Target, holo-[acyl-carrier-protein] synthase from Deferribacter (possibly one domain of it): MLGCDIIEISRIKKAYLKYGEKFLDKILSNTEKKIFMEKEGSKYFYLAGRFAAKEAVVKCEDKKILSYTNIEILNSKTGKPFVKIKGVVRDDLKISISHSKDYAIAVCAKL

Starting nanobody: QVQLQESGGGLVQPGGSLRLSCAASGTDFNDFGAGWYRQAPGKERELVASISLNGELKYAESVEGRFTISRDNVKNTLYLQMNSLKPEDTAMYYCRDELFESWGQGTQVTVSS

This is the structural model for those sequences.
């Protein structure tokens, strides 16, 4: 099973600037929000990447997940992204996130 | 203050069509996501269709291929085109803004058998 998503970083930035923490609370878990708050120039890449990654996971899970905050995309000590759903690590879900200047893209594969 | 107003419900014969509308103020459907939900008597409210921030569509299995969700950026209005209606589609239909988690008052759809 594969899921993929692409998003304009400017769409994410505009929504965050308009709604602030209310927008973050619909997308990021508390752990991810702490990571976001520590960032400076890269925070919109992070937020856009997490949105795209969570959309890719939702598609990979056949759209069964109703809330983005139930999906956590975190990094291991080596920098590899991994997925938790409702607090449980999903080793069967592989995720990759990439950015250009204007876009974030993510792919999720269920192996 | 988020205000959502559904319209377009009514009585229709099986196989018929209806188009539901939801006009919004105090929120912008283009800035996040929105959806249509329904509740039949004695049942829990269930998702019918949703549209995400980036335009990704989701449908309940029971309506896929028959219903189409869309939004009009200029009018700030959410639509549900319902084709090939069945008696089991009879329900109160609600619009929901997913950013603020706000509900409309609902519009009744009744498919006569």
């Amino acid at each position: 099973m594969l899921g993929c998503d692409i998003i304009e970083i400017s769409r994410i930035k505009k929504a965050y600037l308009k709604y602030g923490e209310k927008f973050l609370d619909k997308i990021l878990s508390n752990t991810e929000k702490k990571i976001f708050m520590e960032k400076e120039g890269s925070k919109y890449f992070y937020l856009a990447g997490r949105f795209a990654a969570k959309e890719a996971v939702v598609k990979c899970e056949d759209k069964k997940i109703l809330s983005y905050t139930n999906i956590e995309i975190l990094n291991s000590k080596t920098g590899k992204p991994f997925v938790k759903i409702k607090g449980v690590v999903r080793d069967d879900l592989k995720i990759s996130i990439s950015h250009s200047k204007d876009y974030a893209i993510a792919v999720c594969a269920k192996l | 203050q988020v205000q959502l107003q559904e319209s377009g419900g009514g009585l229709v014969q099986p196989g018929g069509s209806l188009r539901l509308s939801c006009a919004a103020s105090g929120t912008d459907f283009n800035d996040f996501g929105a959806g249509w939900y329904r509740q039949a008597p004695g049942k829990e409210r269930e998702l019918v269709a949703s549209i995400s921030l980036n335009g990704e569509l989701k449908y309940a299995e029971s309506v896929e291929g028959r219903f189409t969700i869309s939004r009009d950026n200029v009018k700030n209005t959410l639509y549900l085109q319902m084709n090939s209606l069945k008696p089991e589609d009879t329900a109160m239909y609600y619009c929901r803004d997913e950013l603020f988690e706000s509900w409309g008052q609902g519009t009744q759809v009744t498919v006569s058998s």

The site is largely helical. It includes a hydrophobic patch (Tyr19, Phe23, Ile27, Phe51, Tyr68) and the charged residues Arg11, Lys18, Lys22, Lys26, Glu55 and Lys59. A strand contributes Asp5, Ile6 and Ile7, and a loop adds Lys63 and Ile65.

Every structure and outcome here comes from a computer prediction of the interface, not from an experiment. Each mutant is built on and compared with the template, the best design so far. Replacements are always in the nanobody, whose numbering is sequential rather than antibody-specific.

Problem: In CDR2, Glu56 forms a salt bridge with target Lys59 but lies near the like-charged Asp5. In CDR3, Leu99 rests against target Tyr19, Lys22 and Phe23. What does p.Glu56Gln/p.Leu99Pro do?

Solution: Predicted affinity decreases sharply, and no reliable binding pose emerges. Glutamine gives up the charge and proline constrains the backbone, so either could be responsible.

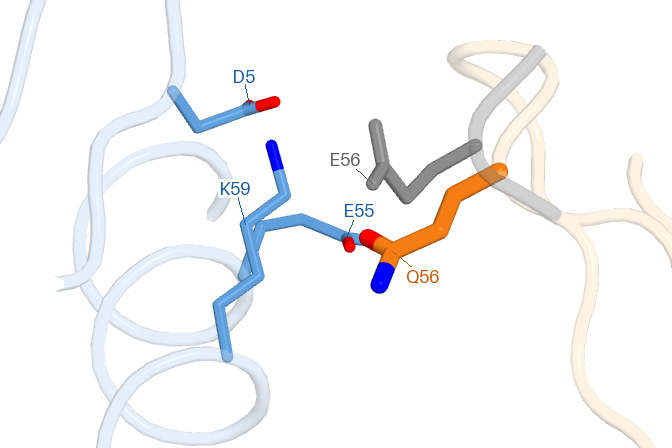
The p.Glu56Gln replacement near Asp5, Glu55 and Lys59, with old side chains gray, new ones orange and target residues blue. Here and below, any dashes link polar atoms that lie close in one sampled model; some don't hold up in repeat predictions, and the text doesn't count them.

Problem: Asp28, in CDR1, only grazes target Lys18 and Tyr19, while Leu99 lies on the hydrophobic patch. How does p.Asp28His/p.Leu99Tyr fare?

Solution: It is predicted to be strongly deleterious, leaving the pose uncertain. A bulky ring may fit poorly at 99, though the replacements are not separated.

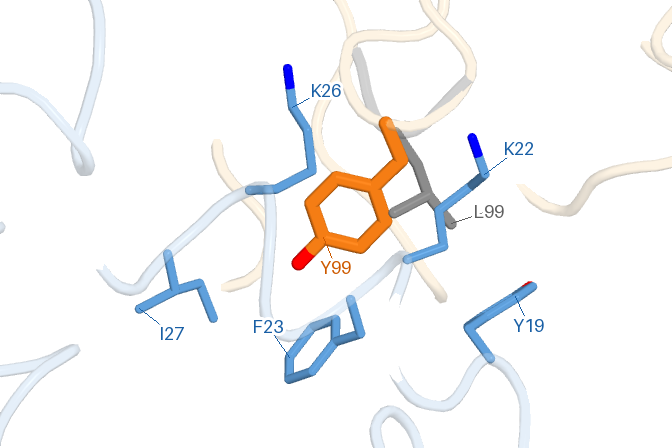
The p.Leu99Tyr replacement, overlaid on the template's pose, beside target Tyr19, Lys22 and Phe23.

Problem: What happens with p.Leu99His alone, at the contact with target Tyr19, Lys22 and Phe23?

Solution: Predicted affinity decreases steeply, with no convincing placement of the nanobody. A flat, polar ring is probably a poor substitute for leucine's branched hydrocarbon.

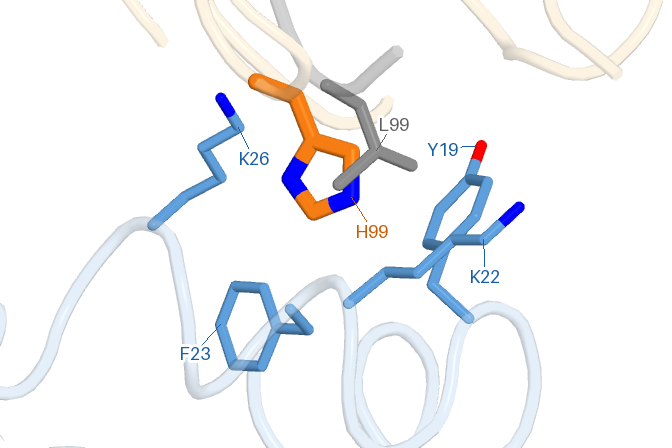
The p.Leu99His replacement among target Tyr19, Lys22, Phe23 and Lys26.

Problem: Next to Leu99, Phe100 leans on target Tyr19 and Lys22. What about p.Leu99His/p.Phe100Arg?

Solution: This pair is also predicted to be highly deleterious, with no dependable pose. Arginine brings positive charge toward target lysines, but His99 already produces a large loss by itself.

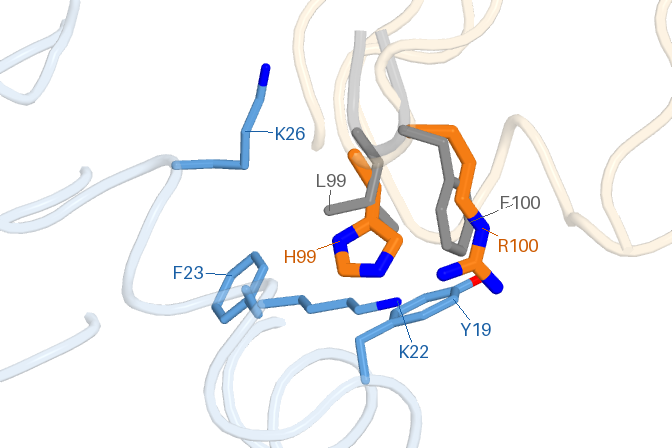
The p.Leu99His/p.Phe100Arg replacements near target Tyr19, Lys22 and Lys26.

Problem: The pair p.Leu99Trp/p.Phe100Leu keeps both CDR3 contacts with target Tyr19 and Lys22 hydrophobic in character. What is its effect?

Solution: A large decrease in predicted affinity follows, and the pose is again unresolved. Shape seems to matter here as well as hydrophobicity.

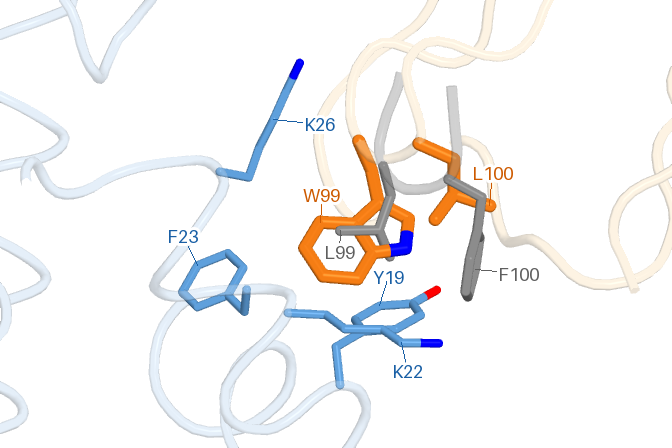
The p.Leu99Trp/p.Phe100Leu replacements beside target Tyr19, Lys22 and Phe23.

Problem: Leu53, in CDR2, touches target Phe23 and Phe51, and its backbone hydrogen-bonds to Arg11. How does p.Leu53Met compare?

Solution: Predicted affinity increases, and this mutant becomes the template. Met53 keeps those contacts and also packs against target Arg11 and Ile12. Its longer, flexible chain probably fills the pocket more completely.

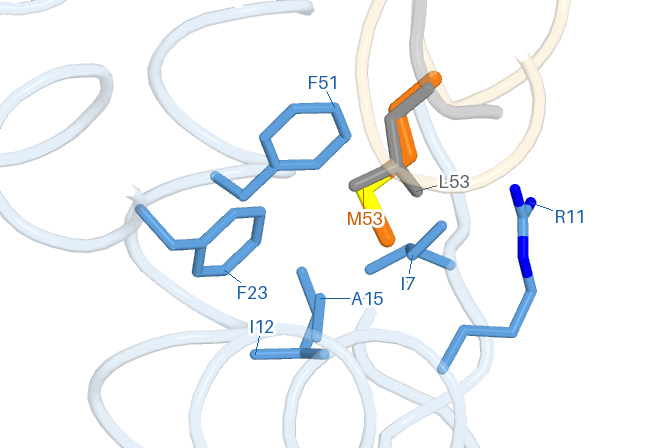
The p.Leu53Met replacement among target Arg11, Ile12, Phe23 and Phe51.

Problem: Ser52, in CDR2, hydrogen-bonds to target Glu55, and Leu99 contacts Tyr19, Lys22 and Phe23. What comes of p.Ser52Asp/p.Leu99Arg?

Solution: The combination is predicted to be severely deleterious and yields no trustworthy pose. Both replacements could meet like charges, aspartate at target Glu55 and arginine at Lys22.

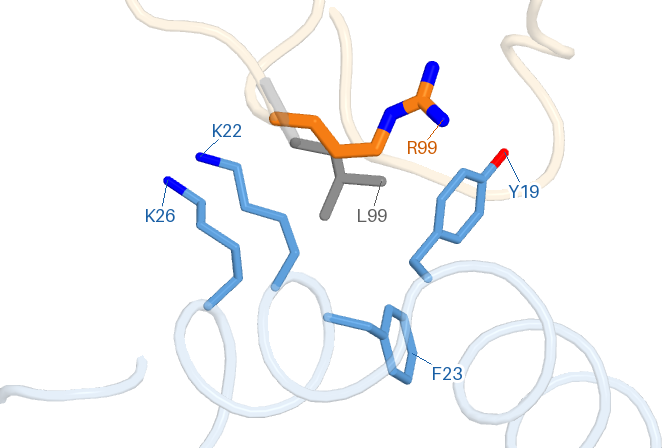
The p.Leu99Arg replacement, overlaid on the template's pose, near target Tyr19, Lys22 and Lys26.

Problem: Asp28 skims target Lys18 and Tyr19, and Glu56 sits between Lys59 and Asp5. What follows when p.Asp28Asn/p.Glu56Asn removes both charges?

Solution: The pair is predicted to be beneficial and is carried forward. Asn28 remains peripheral, while Asn56 hydrogen-bonds to target Asp5, Glu55 and Lys59. A neutral amide can partner both acids and bases, which may outweigh losing the salt bridge and the contacts of nanobody Leu57 and Lys58 with target Lys63. Position 56 is the likelier contributor, but it is not tested alone.

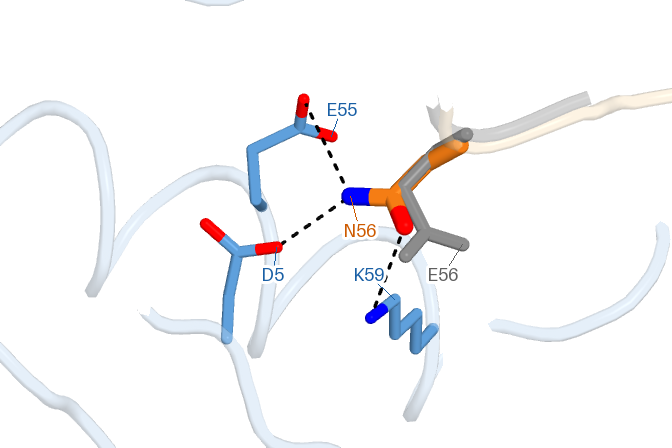
The p.Glu56Asn replacement among target Asp5, Glu55 and Lys59.

Problem: Asn28 hardly reaches target Lys18 and Tyr19. What does p.Asn28Tyr change?

Solution: It is predicted to be neutral, so the template stays. Tyr28 now rests on target Lys18, but this contact at the rim apparently adds little.

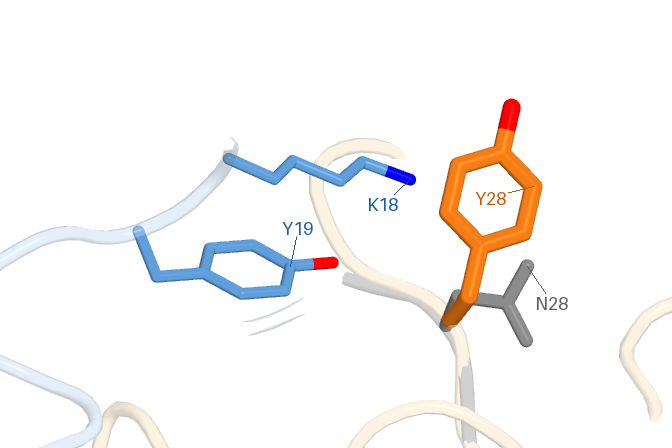
The p.Asn28Tyr replacement next to target Lys18 and Tyr19.

Problem: Ser52 still hydrogen-bonds to target Glu55. How does p.Ser52Asp behave by itself?

Solution: Predicted affinity decreases greatly, and no pose is credible. Trading a hydroxyl donor for a carboxylate probably turns a hydrogen bond into repulsion.

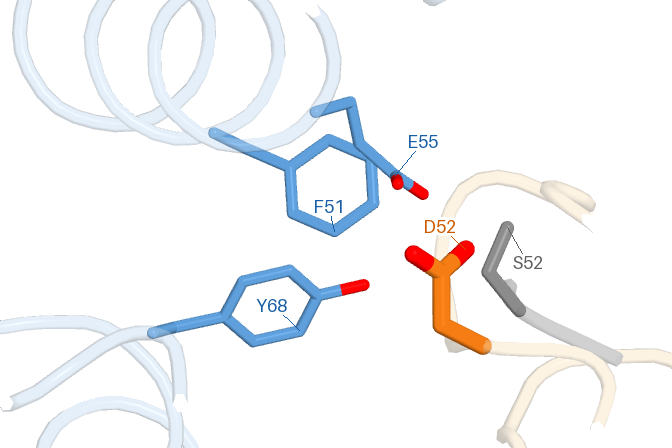
The p.Ser52Asp replacement, overlaid on the template's pose, near target Phe51, Glu55 and Tyr68.

Problem: Asn28 lies at the rim, and Asn56 bonds to target Asp5, Glu55 and Lys59. What is the result of p.Asn28Asp/p.Asn56Asp?

Solution: Predicted affinity decreases. Asp56 forms a salt bridge with target Lys59, and the Lys63 contacts return, but the new charge sits close to Asp5 and Glu55. Nanobody Asn30 also loses a hydrogen bond to target Arg11, and Asn54 lets go of Ile6 and Ile7. Repulsion at 56 plausibly costs more than the salt bridge earns.

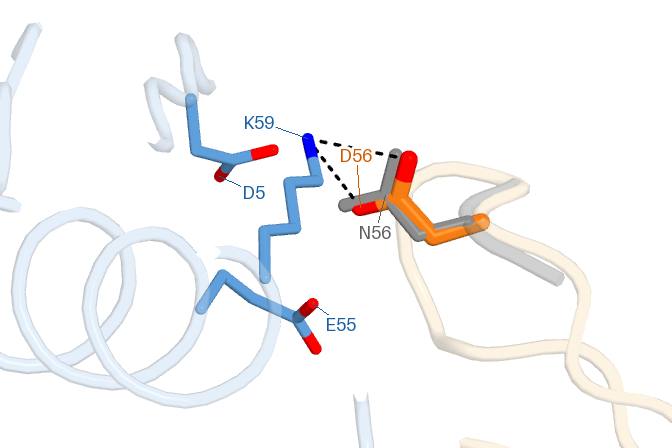
The p.Asn56Asp replacement among target Asp5, Glu55 and Lys59.

Problem: Asp31, in CDR1, forms a salt bridge with target Lys18 and a hydrogen bond with Tyr19. Phe100 touches Tyr19 and Lys22. How does p.Asp31Ile/p.Phe100His do?

Solution: It is predicted to be strongly deleterious. Both new side chains touch target Tyr19, but the polar bonds at 31 and the Lys22 contact at 100 disappear. Either loss could matter.

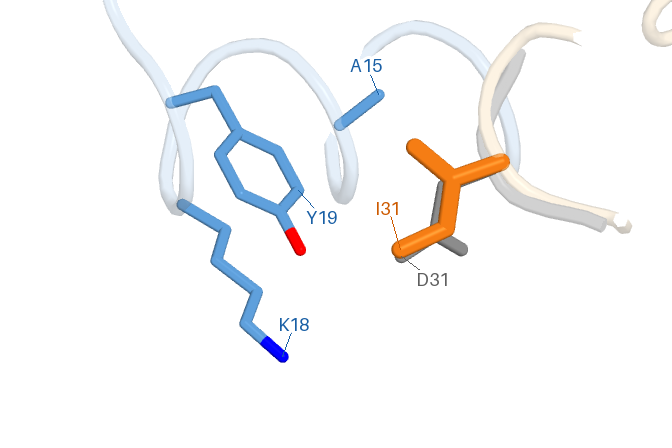
The p.Asp31Ile replacement near target Ala15, Lys18 and Tyr19.

Problem: Phe32, in CDR1, nestles among target Phe23, Lys26, Ile27 and Tyr68, while Leu99 meets Tyr19, Lys22 and Phe23. What does p.Phe32Leu/p.Leu99Met bring?

Solution: Predicted affinity decreases. Met99 keeps leucine's partners, whereas Leu32 reaches only target Lys26. That points to an underfilled pocket at 32, without clearing Met99.

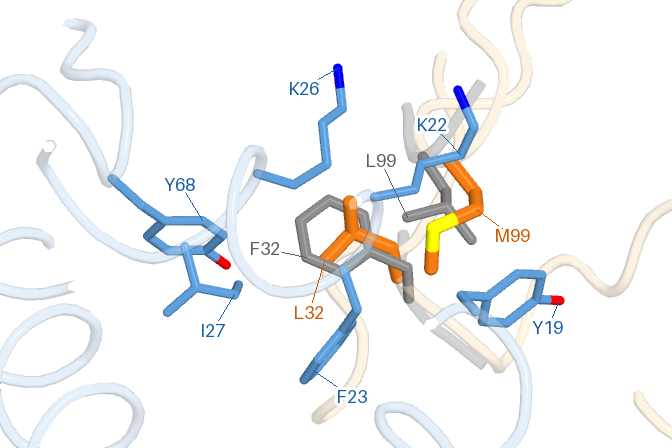
The p.Phe32Leu/p.Leu99Met replacements amid target Tyr19, Phe23, Lys26, Ile27 and Tyr68.

Problem: Asp31 bonds to target Lys18 and Tyr19, and Phe100 lies against Tyr19 and Lys22. Where does p.Asp31Trp/p.Phe100Tyr lead?

Solution: The result is a major decrease in predicted affinity, with no clear pose. Tryptophan cannot keep the salt bridge and is the more drastic replacement, although tyrosine's hydroxyl may contribute.

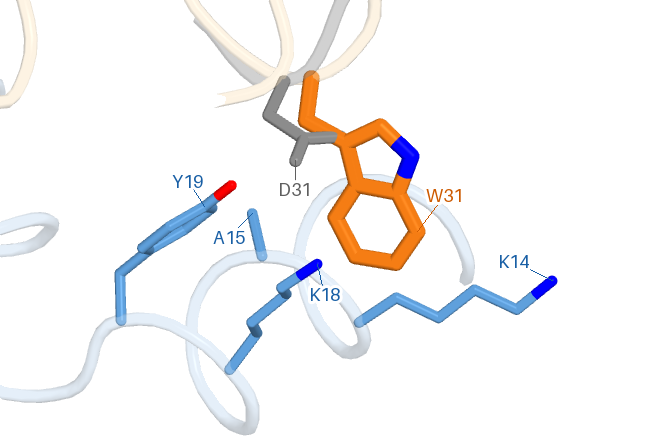
The p.Asp31Trp replacement near target Lys14, Ala15, Lys18 and Tyr19.

Problem: In CDR2, Asn54 hydrogen-bonds to target Asp5 and the Ile6 backbone, and touches Ile7 and Phe51. Lys58 bonds to the target's Lys64 backbone and touches Ile65. What does p.Asn54Ser/p.Lys58Arg do?

Solution: Predicted affinity increases, making this the new template. Ser54 retains only target Asp5 and Phe51, while Arg58 packs against Lys63 and hydrogen-bonds to the backbone of Lys63 and Ile65. Arginine's broad guanidinium group may grip that loop better, though the two replacements cannot be credited separately.

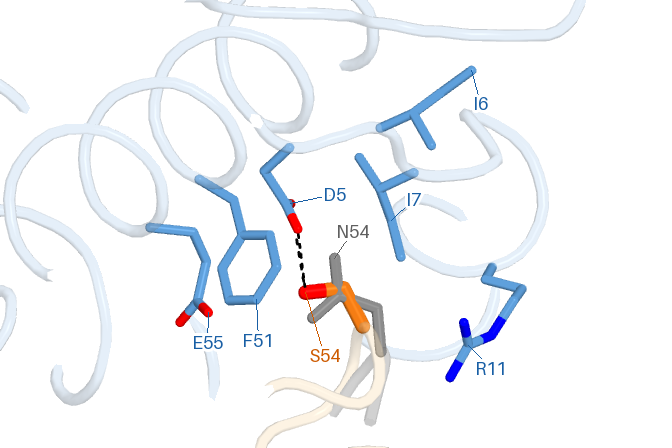
The p.Asn54Ser replacement near target Asp5, Ile6, Ile7 and Phe51.

Problem: Ser52 bonds to target Glu55, and Leu99 covers Tyr19, Lys22 and Phe23. How does p.Ser52Trp/p.Leu99Val compare?

Solution: It is predicted to be highly deleterious. Trp52 touches target Tyr68 but loses the Glu55 bond, and the shorter Val99 misses Phe23. Nanobody Arg58 loses its bonds to the target loop, suggesting that the bulky ring displaces CDR2.

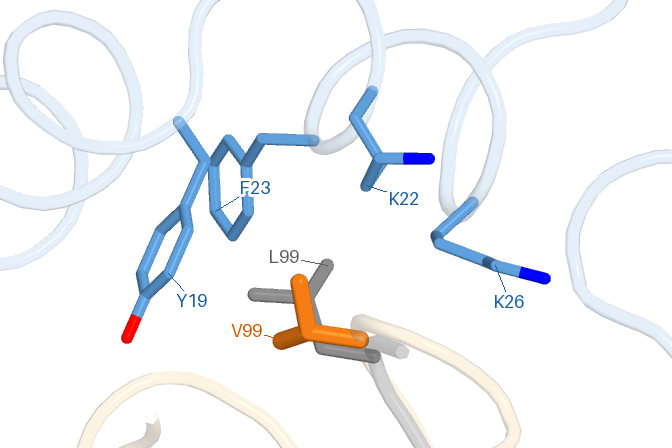
The p.Leu99Val replacement near target Tyr19, Lys22 and Phe23.

Problem: Phe32 sits against target Phe23, Lys26, Ile27 and Tyr68. What is the effect of p.Phe32Asp?

Solution: Predicted affinity decreases drastically. Asp32 makes no lasting contact, even with target Lys26. As Leu32 hinted, this pocket seems to need a large hydrophobic ring.

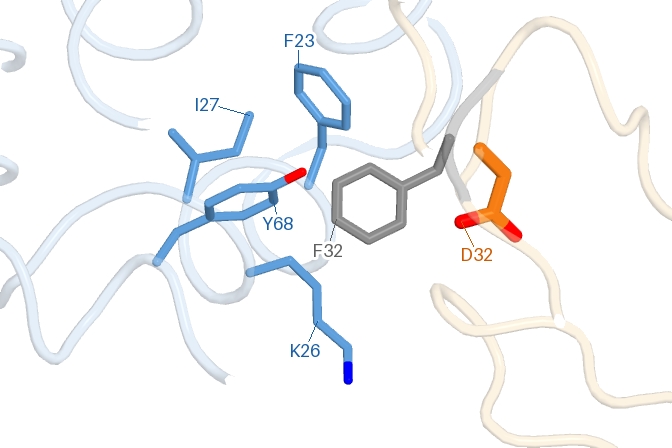
The p.Phe32Asp replacement among target Phe23, Lys26, Ile27 and Tyr68.

Problem: Met53 contacts target Arg11, Ile12, Phe23 and Phe51, and Ser54 meets Asp5 and Phe51. What happens with p.Met53Tyr/p.Ser54Leu?

Solution: The pair is predicted to be severely deleterious. Tyr53 touches only target Ile7 and Arg11, while Leu54 loses the Asp5 bond and just brushes Ile6. Together they are probably too bulky for the original fit.

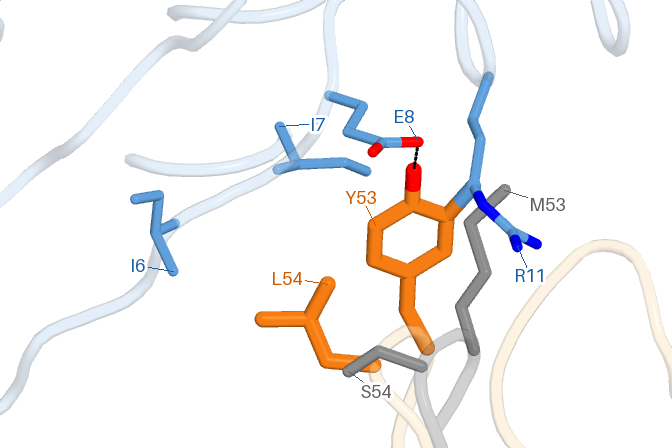
The p.Met53Tyr/p.Ser54Leu replacements near target Ile6, Ile7, Glu8 and Arg11, with the template overlaid on the mutant's pose.

The best design overall is p.Asp28Asn/p.Leu53Met/p.Asn54Ser/p.Glu56Asn/p.Lys58Arg. Its interface is modelled with confidence, and its predicted affinity is far above that of the starting nanobody.

Final nanobody: QVQLQESGGGLVQPGGSLRLSCAASGTNFNDFGAGWYRQAPGKERELVASISMSGNLRYAESVEGRFTISRDNVKNTLYLQMNSLKPEDTAMYYCRDELFESWGQGTQVTVSS

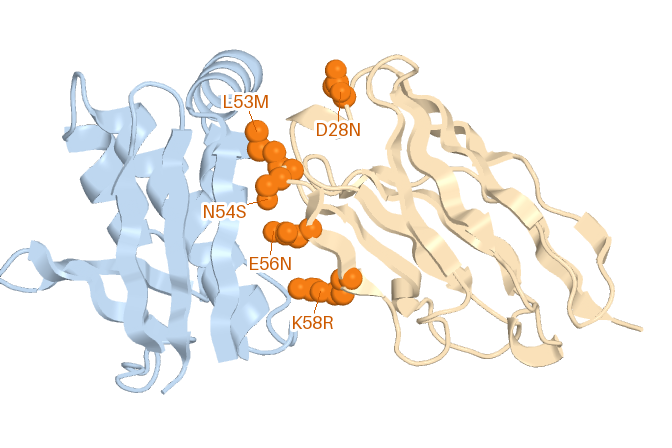
The final complex, with the target pale blue, the nanobody pale orange and replaced side chains as orange spheres.

For this target, the predictions favor well-fitted hydrophobic side chains around its Phe23: an aromatic ring at nanobody position 32, flexible methionine at 53 and leucine at 99. They also favor keeping nanobody Asp31 against target Lys18 and Tyr19, and Phe100 against Tyr19 and Lys22, although those positions change only in pairs. Position 28 appears tolerant.

Facing target Asp5, Glu55 and Lys59, the favored side chains are small, neutral and polar: Ser52, Ser54 and Asn56, with nanobody Arg58 holding the nearby loop's backbone. The predictions argue against negative charge at 52 or 56, added bulk at 52 to 54, a smaller side chain at 32, and rings or charges at 99.